Nanobody variants against a PadR-domain protein

The target is a protein containing the N-terminal domain of a PadR transcription regulator, and the binder is a nanobody. The site takes in the strand at the start of the target chain, two helical stretches, and the strand and loops beside them.

Target sequence: MQVKIDPESFLPLKPAAFHILLALVDGERHGYGIMQEVRQSTNNSVKLGPGTLYGTIKRLLADGLILESEERPDAELDDERRRYYYLTELGRRVITLEVQRLANLVNMASAKKLLDGSIAGGNF

Starting nanobody: EVQLVESGGGLVQPGRSLTLSCAASGFAVSELYTGWYRQAPGKQRELVAAIYGVSIVYADSVKGRFTISRDNAKNSIYLQMNSLRPEDTALYYCAAIDFDELIIYWGQGTQVTVSS

Predicted structure:
Amino acid sequence: MQVKIDPESFLPLKPAAFHILLALVDGERHGYGIMQEVRQSTNNSVKLGPGTLYGTIKRLLADGLILESEERPDAELDDERRRYYYLTELGRRVITLEVQRLANLVNMASAKKLLDGSIAGGNF
Amino acid sequence: EVQLVESGGGLVQPGRSLTLSCAASGFAVSELYTGWYRQAPGKQRELVAAIYGVSIVYADSVKGRFTISRDNAKNSIYLQMNSLRPEDTALYYCAAIDFDELIIYWGQGTQVTVSS
């Protein structure tokens, strides 16, 4: 029996899931690399603790949104072999849809004059 | 046509072992995310274990007791179930996921019953 997967069924994403998937859009990362990317991309406004990170990774793996790659060292950190994670095509579709959903919410907020003109005039 | 055929279920006593087998046709098991799910009466179907490339996932409740494996030559996946408990009683399904087409393929299921 075959069943079609609906990527919209994963939305809305919890904040940790959103940041982890977004951090993997441009390439695979190990857990520490994901935490670094989230801090850097949010200018330190979002910090994922290891417990939340790996608990969320486990759920994303179980849902098929990400997969593990071959263990290898990170030349920039140490010689310890680390597990890298990457998006599946399903995971890529899910994060894309979530970003579109959030963009629509921002457009709604702009139409209600919640945002200043510089954001409302931007083409995203 | 994609098909998945499970076998190896049965009635066993607590603490014993079983091996489930899933014979696949219509695709190579090395090319799709494949795994085992289970459903107890009145409960939702839950992931037990899955394998894709080097990626292996286990449910917390089975980690350390169950092992998933893949045999590409026989185009099959297996679930070795050790130290079985009554709460492992369920209908076990083999599944394969095609991430490009966004389709899940299900087998018919094999019953595992753990009872003294």
């Amino acid at each position: 029996m075959q069943v079609k997967i609906d990527p919209e069924s994963f939305l809305p994403l919890k904040p940790a899931a959103f940041h982890i998937l977004l951090a993997l859009v441009d390439g695979e990362r190990h857990g520490y690399g994901i935490m670094q990317e989230v801090r850097q991309s949010t200018n330190n406004s979002v910090k994922l603790g290891p417990g939340t990170l790996y608990g969320t990774i486990k759920r994303l793996l179980a849902d098929g949104l990400i997969l593990e790659s071959e263990e290898r060292p990170d030349a920039e950190l140490d010689d310890e072999r680390r597990r890298y994670y990457y998006l599946t095509e399903l995971g890529r579709r899910v994060i894309t849809l979530e970003v579109q959903r959030l963009a629509n919410l921002v457009n709604m907020a702009s139409a209600k004059k919640l945002l200043d003109g510089s954001i409302a005039g931007g083409n995203f | 046509e994609v098909q998945l055929v499970e076998s190896g279920g049965g009635l066993v006593q607590p603490g014993r072992s079983l091996t489930l087998s899933c014979a696949a046709s219509g695709f190579a098991v090395s090319e799709l995310y494949t795994g085992w799910y289970r459903q107890a009466p009145g409960k939702q179907r839950e992931l037990v274990a899955a394998i894709y490339g080097v990626s292996i996932v286990y449910a917390d409740s089975v980690k350390g007791r169950f092992t998933i494996s893949r045999d590409n030559a026989k185009n099959s996946i297996y679930l070795q179930m050790n130290s079985l408990r009554p709460e492992d009683t369920a209908l076990y399904y083999c599944a394969a996921i095609d991430f490009d087409e966004l389709i899940i393929y299900w087998g018919q299921g094999t019953q595992v019953t753990v009872s003294s």

Residues are numbered sequentially along each chain, not by an antibody scheme. Every structure and outcome here is a computational view of the interface, with nothing measured in a laboratory.

At the outset, binder Y33 and the CDR2 loop cover the target between L61 and S69, while binder D60 forms a salt bridge with target K58. In CDR3, F99 rests against target G64, T88 and L90. Binder L102, I104 and W106 pair their backbones with target I5, V3 and M1. Each variant is made from, and compared with, the best design so far, called the reference. All mutations are in the binder.

1. What happens with S55Y/V57I/F99Y? Predicted affinity falls sharply. In the reference, binder S55 hydrogen-bonds to the backbone of target E68, and binder V57 lies against target L61 and A62. All three side chains grow, so crowding is plausible, but the variant cannot be placed reliably enough to tell.

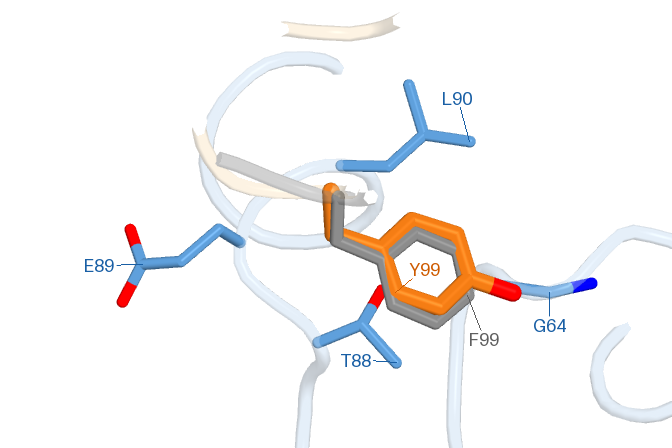
F99Y beside target G64, T88, E89 and L90, with the old side chain gray, the new one orange and the target residues blue. The close-ups each come from a single predicted structure, whose polar contacts are dashed; the discussion ignores those that don't recur across predictions.

2. How does S55I/F99N/I104Y fare? There is a large drop in predicted affinity. A polar amide replaces the ring facing target L90, and a bulky phenol replaces the isoleucine against target I5. Either could disturb a nonpolar contact, though the new arrangement is uncertain.

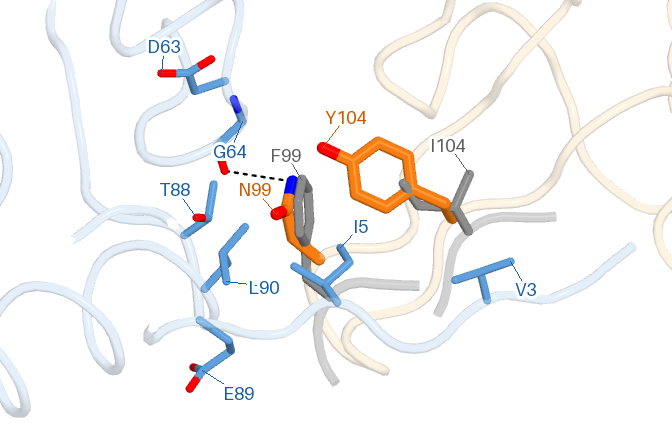
I104Y and F99N with target V3, I5, G64, T88 and L90.

3. And S55H/F99R/L102V? Again predicted affinity falls a long way, with no dependable binding geometry. Binder F99 and L102 both lean on target L90 in the reference, so charging one position and shortening the other may leave that leucine poorly covered.

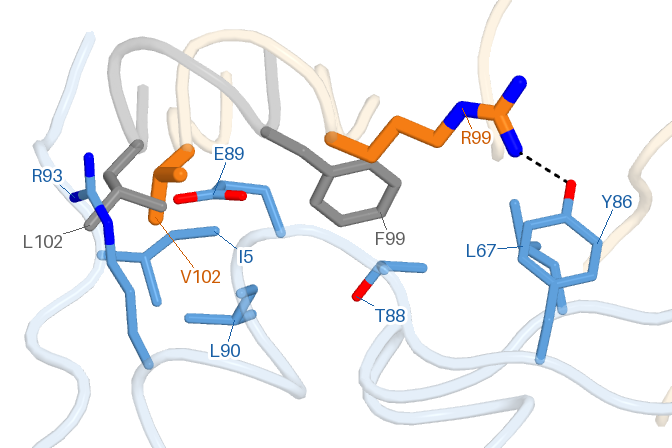
L102V and F99R near target I5, T88, L90 and R93.

4. What should we expect from Y52D/I104R/Y105F? Modelled affinity drops steeply. The original residues touch target L67, I5 and Q2, respectively. The new contacts are unresolved, but putting charges opposite two hydrophobic side chains is a likely cost.

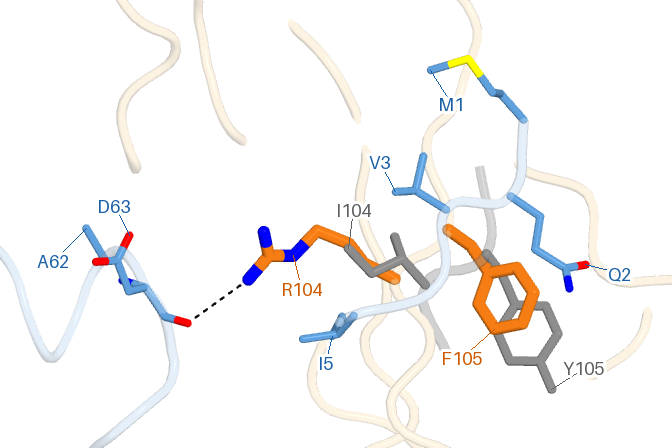
I104R and Y105F alongside target M1, Q2, V3 and I5.

5. What does I104F do alone? Predicted affinity falls heavily, and here one mutation is responsible. Binder I104 pairs with the backbone of target V3 and sets its side chain against target I5. Phenylalanine is hydrophobic too, so size or shape probably matters, although no trustworthy structure shows how.

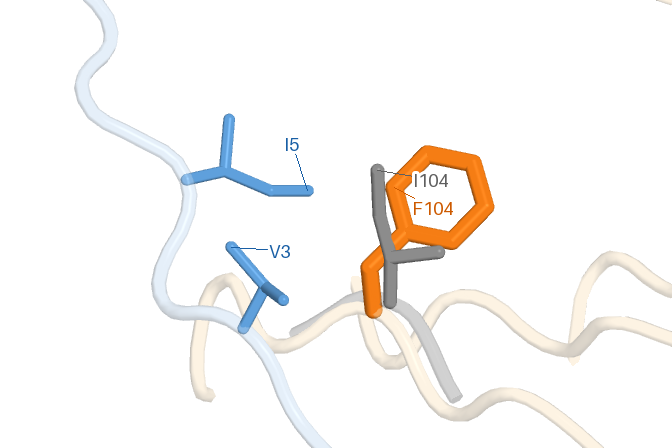
I104F next to target V3 and I5.

6. Where does Y33W/V57M/I104H land? Its predicted affinity falls far below the reference's. Binder Y33 normally hydrogen-bonds to the backbone of target L61, and tryptophan lacks its hydroxyl. Position 104 also receives another ring. With the complex poorly defined, we cannot separate these effects.

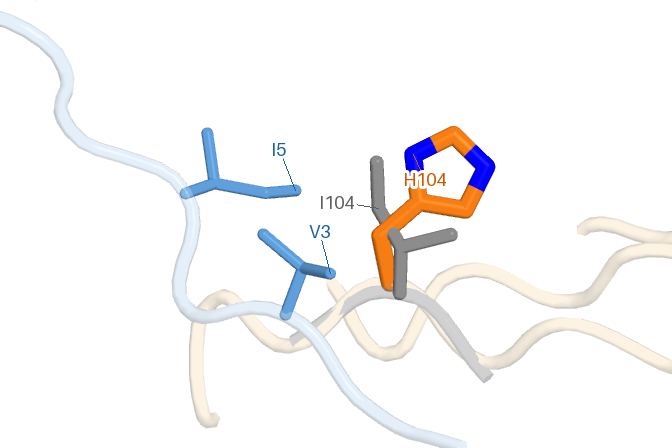
I104H with target V3 and I5.

7. What about Y33F/V54S/L102E? The computed affinity falls greatly, and the nanobody's placement is unclear. The hydroxyl at position 33 goes, the valine against target S69 becomes a serine, and an acid replaces the leucine on target P7 and L90. That nonpolar patch would presumably offer a charge little in return for shedding its water.

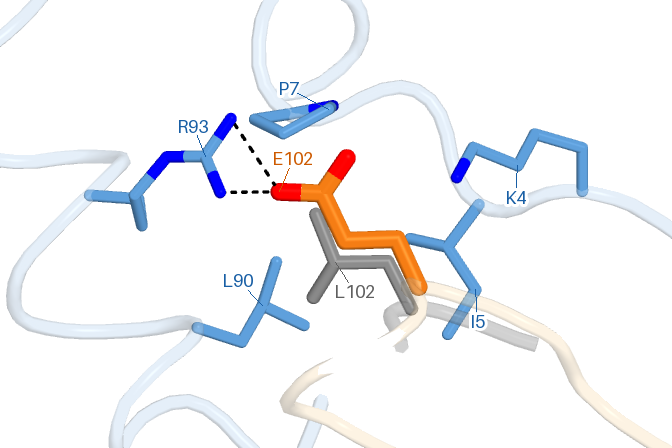
L102E among target K4, I5, P7, L90 and R93.

8. Which way does Y33I/V54A/F99L move things? Predicted affinity goes down by a wide margin. All three side chains shrink, and position 33 loses both its hydrogen-bonding group and the ring that meets target L67. Without a credible pose, this says little about any one mutation.

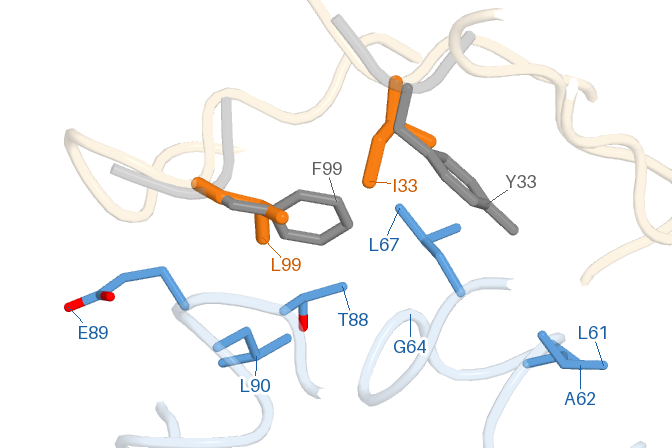
F99L and Y33I with target L61, G64, L67, T88 and L90.

9. What is the effect of V54Y? Predicted affinity falls, though less drastically than in the variants above. Binder V54 sits against target S69 in a loop. Tyrosine may be too large for that spot, but its contacts cannot be established.

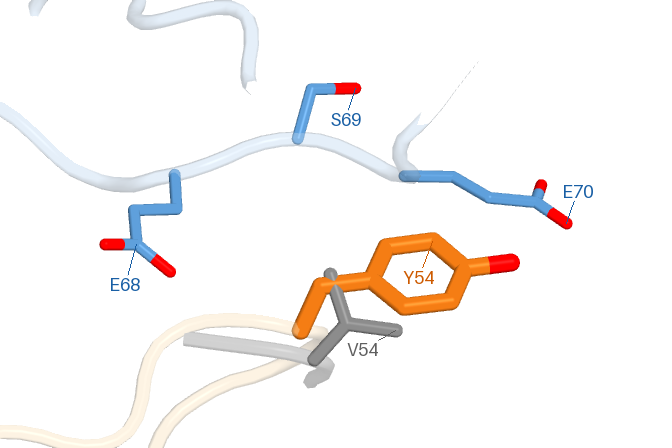
V54Y laid onto the reference's pose, beside target E68, S69 and E70.

10. How about S55K/F99I/I103W? We see a steep fall in predicted affinity. A long cation replaces the serine beside target L67 and E68, position 99 becomes branched near its backbone, and an indole replaces the isoleucine at target Q2. The structure is too uncertain to apportion the loss.

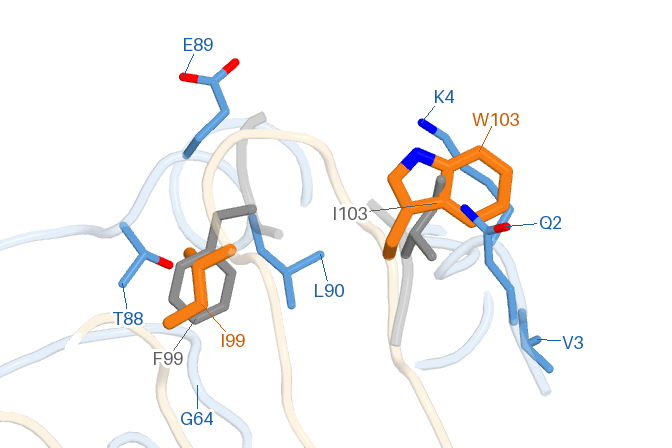
F99I and I103W with target Q2, V3, K4, G64, T88 and L90.

11. What comes of Y52H alone? Predicted affinity holds about level, and the reference stays. Histidine lies against target L67 as tyrosine does, suggesting that the smaller ring is enough. Elsewhere, binder K63 comes close to the like-charged target K58.

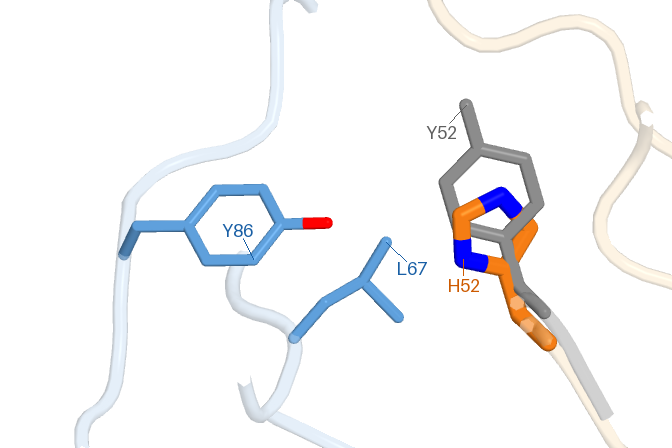
Y52H beside target L67 and Y86.

12. What follows from S55M/F99D/L102F? Predicted affinity sinks far below the reference's, with no settled pose. Aspartate in place of the ring against target G64, T88 and L90 is a reasonable suspect, since burying a charge is costly. The other two mutations cannot be judged in its company.

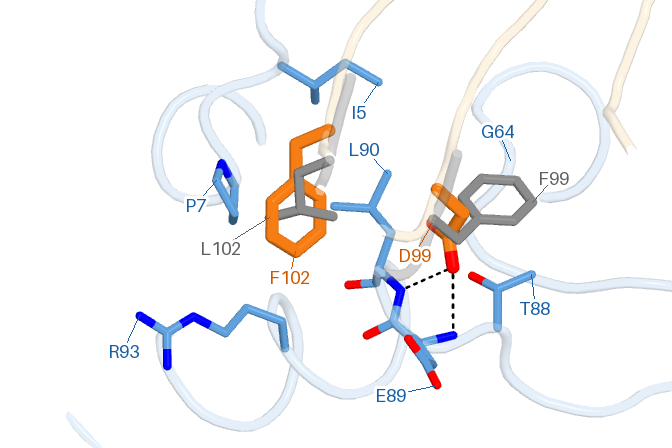
L102F and F99D near target I5, P7, G64, T88 and L90.

13. What does D100S do? Predicted affinity rises, and this variant becomes the reference. Binder D100 only grazes target E89, and serine makes no consistent contact, so the gain may reflect less repulsion between acids or a shift in the loop. Binder Y33 also picks up target G64, while binder K63 again approaches target K58.

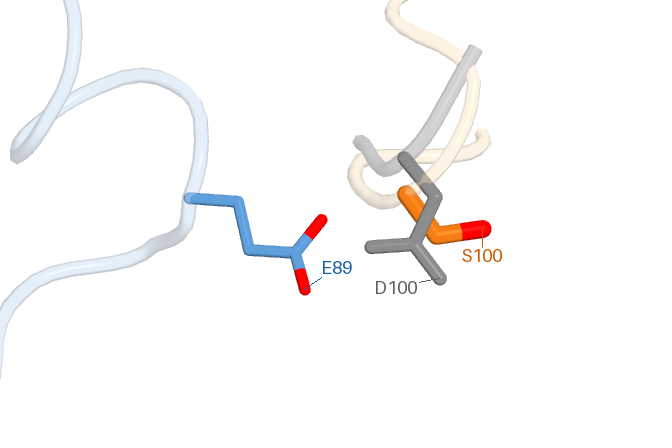
D100S with target E89.

14. From there, how does F99S/S100Y/Y105H compare? It brings a large fall in predicted affinity. Serine can hardly cover the surface that binder F99 occupies around target L90, which may be the main cost. But position 100 grows and the ring at target Q2 changes too, and the resulting interface is undetermined.

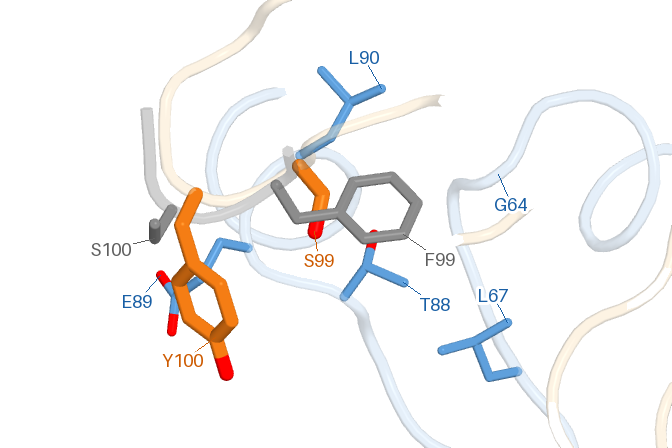
F99S and S100Y beside target G64, T88, E89 and L90.

15. And Y33F/E101F/Y105N? Expected affinity falls sharply. In the reference, binder Y33 hydrogen-bonds to the backbones of target L61 and A62, which a phenylalanine side chain cannot do. The variant also gives up an acid near target K4 and the ring on target Q2, and no reliable model shows which loss matters most.

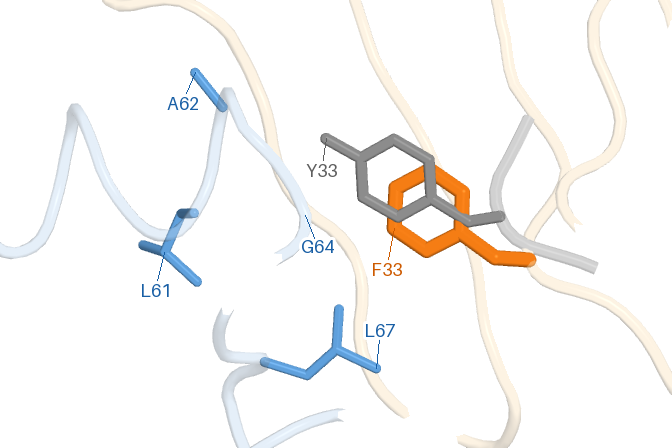
Y33F with target L61, A62, G64 and L67.

16. What do we get from Y52H/F99L/S100D? A rise in predicted affinity carries all three mutations into a new reference. Binder H52 still meets target L67, and the restored D100 merely brushes target E89 and R93. Binder L99 keeps the phenylalanine's partners and adds a backbone hydrogen bond with target L90. Elsewhere, binder V54 reaches target E68, binder L102 reaches target R93, and the backbone of binder Y58 bonds to target K58. Since Y52H alone changes little and serine earlier outranks aspartate at 100, F99L is the likeliest contributor. If so, its companions probably explain variant 8.

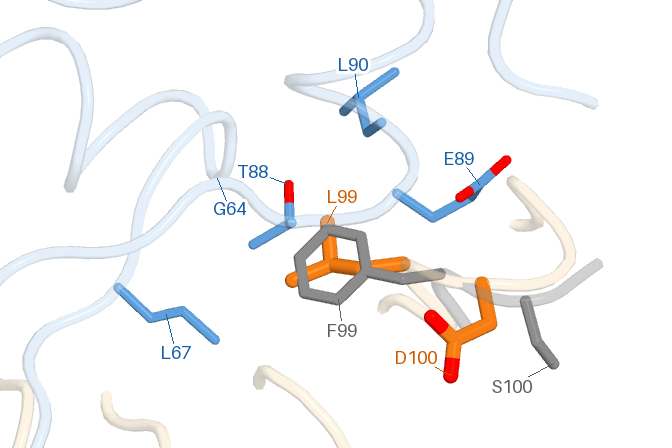
F99L and S100D near target G64, T88, E89 and L90.

17. What is the result of Y33F/D100K/I104R? Predicted affinity falls steeply. Binder F33 still touches target L67 but loses the hydrogen bonds to target L61 and A62. Binder K100 stays at the fringe, while R104 keeps its backbone pairing but brings a charged side chain beside target I5. The contacts just gained by binder V54, Y58 and L99 vanish, which suggests a broad loosening that we cannot assign to one mutation.

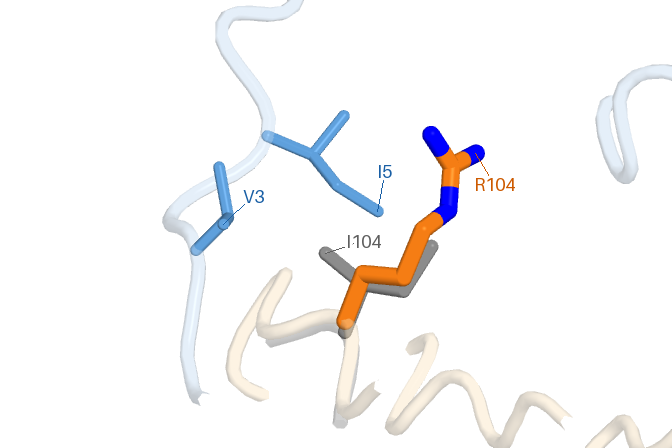
I104R beside target V3 and I5.

18. How does D100S/L102F/I103W turn out? Predicted affinity rises, making this the reference. Binder F102 keeps the backbone bond to target I5 and the contacts with target P7, L90 and R93, and now also presses against target I5 and E89. Binder W103 spans target Q2, V3 and K4, where isoleucine reaches only Q2. Binder S100 has just a glancing contact with target E89. Binder S55 and V57 gain contacts with target L67 and K58, respectively, and the backbone of binder E101 bonds to target K4. The broader rings plausibly help by covering more surface, but D100S is favorable by itself in variant 13, so their share is unknown.

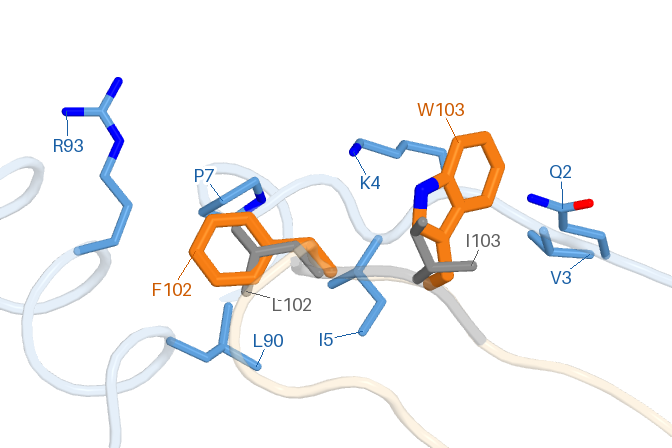
L102F and I103W with target Q2, V3, K4, I5, P7, L90 and R93.

19. What happens with L99F? Predicted affinity falls, so the reference keeps leucine. Phenylalanine touches the same target G64, T88 and L90, but the backbone bond to L90 disappears, as do the contacts of binder V57 and Y58 with target K58. New contacts from binder S100 to target E89 and from binder I104 to target V3 evidently do not compensate. Leucine may let the loop settle closer to the helix.

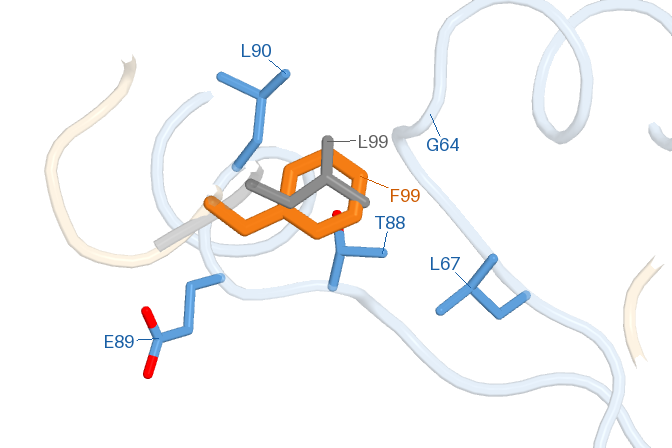
L99F beside target G64, L67, T88, E89 and L90.

The best design overall is variant 18, which differs from the start by Y52H/F99L/D100S/L102F/I103W. Its predicted affinity is far higher than the start's, and its interface is modelled with moderate confidence.

Final nanobody: EVQLVESGGGLVQPGRSLTLSCAASGFAVSELYTGWYRQAPGKQRELVAAIHGVSIVYADSVKGRFTISRDNAKNSIYLQMNSLRPEDTALYYCAAIDLSEFWIYWGQGTQVTVSS

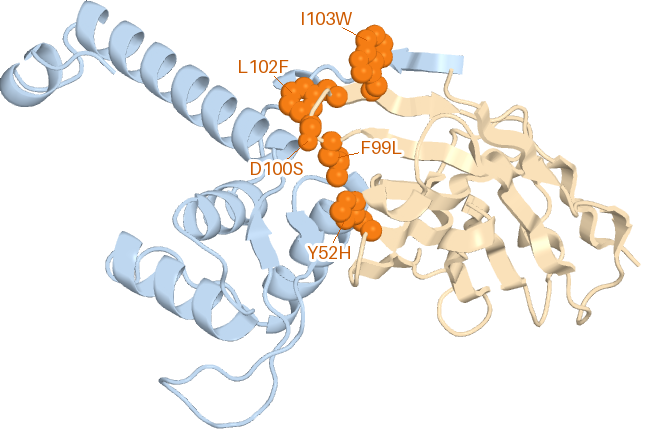
The whole final complex, with the target pale blue, the binder pale orange and the side chains that differ from the start as orange spheres.

So what does this target want from a binder? The predictions favor a backbone that pairs with the target's first strand through binder positions 102, 104 and 106, with isoleucine at 104 against target I5. At binder position 99 they prefer leucine to phenylalanine, along with a backbone bond to target L90. Serine is preferred to aspartate at 100, and the best combination adds broad aromatic side chains at 102 and 103.

Across the rest of the site, the favored binder keeps Y33 for its hydrogen bonds to the backbones of target L61 and A62, a tyrosine or histidine at 52 against target L67, small residues at 54 and 55, and D60 opposite target K58. The clearest things to avoid are phenylalanine at 104 and tyrosine at 54, each of which lowers predicted affinity alone. Polar or charged side chains at 99, 102 or 104 and loss of the Y33 hydroxyl also look unfavorable, though that evidence comes only from combined mutations.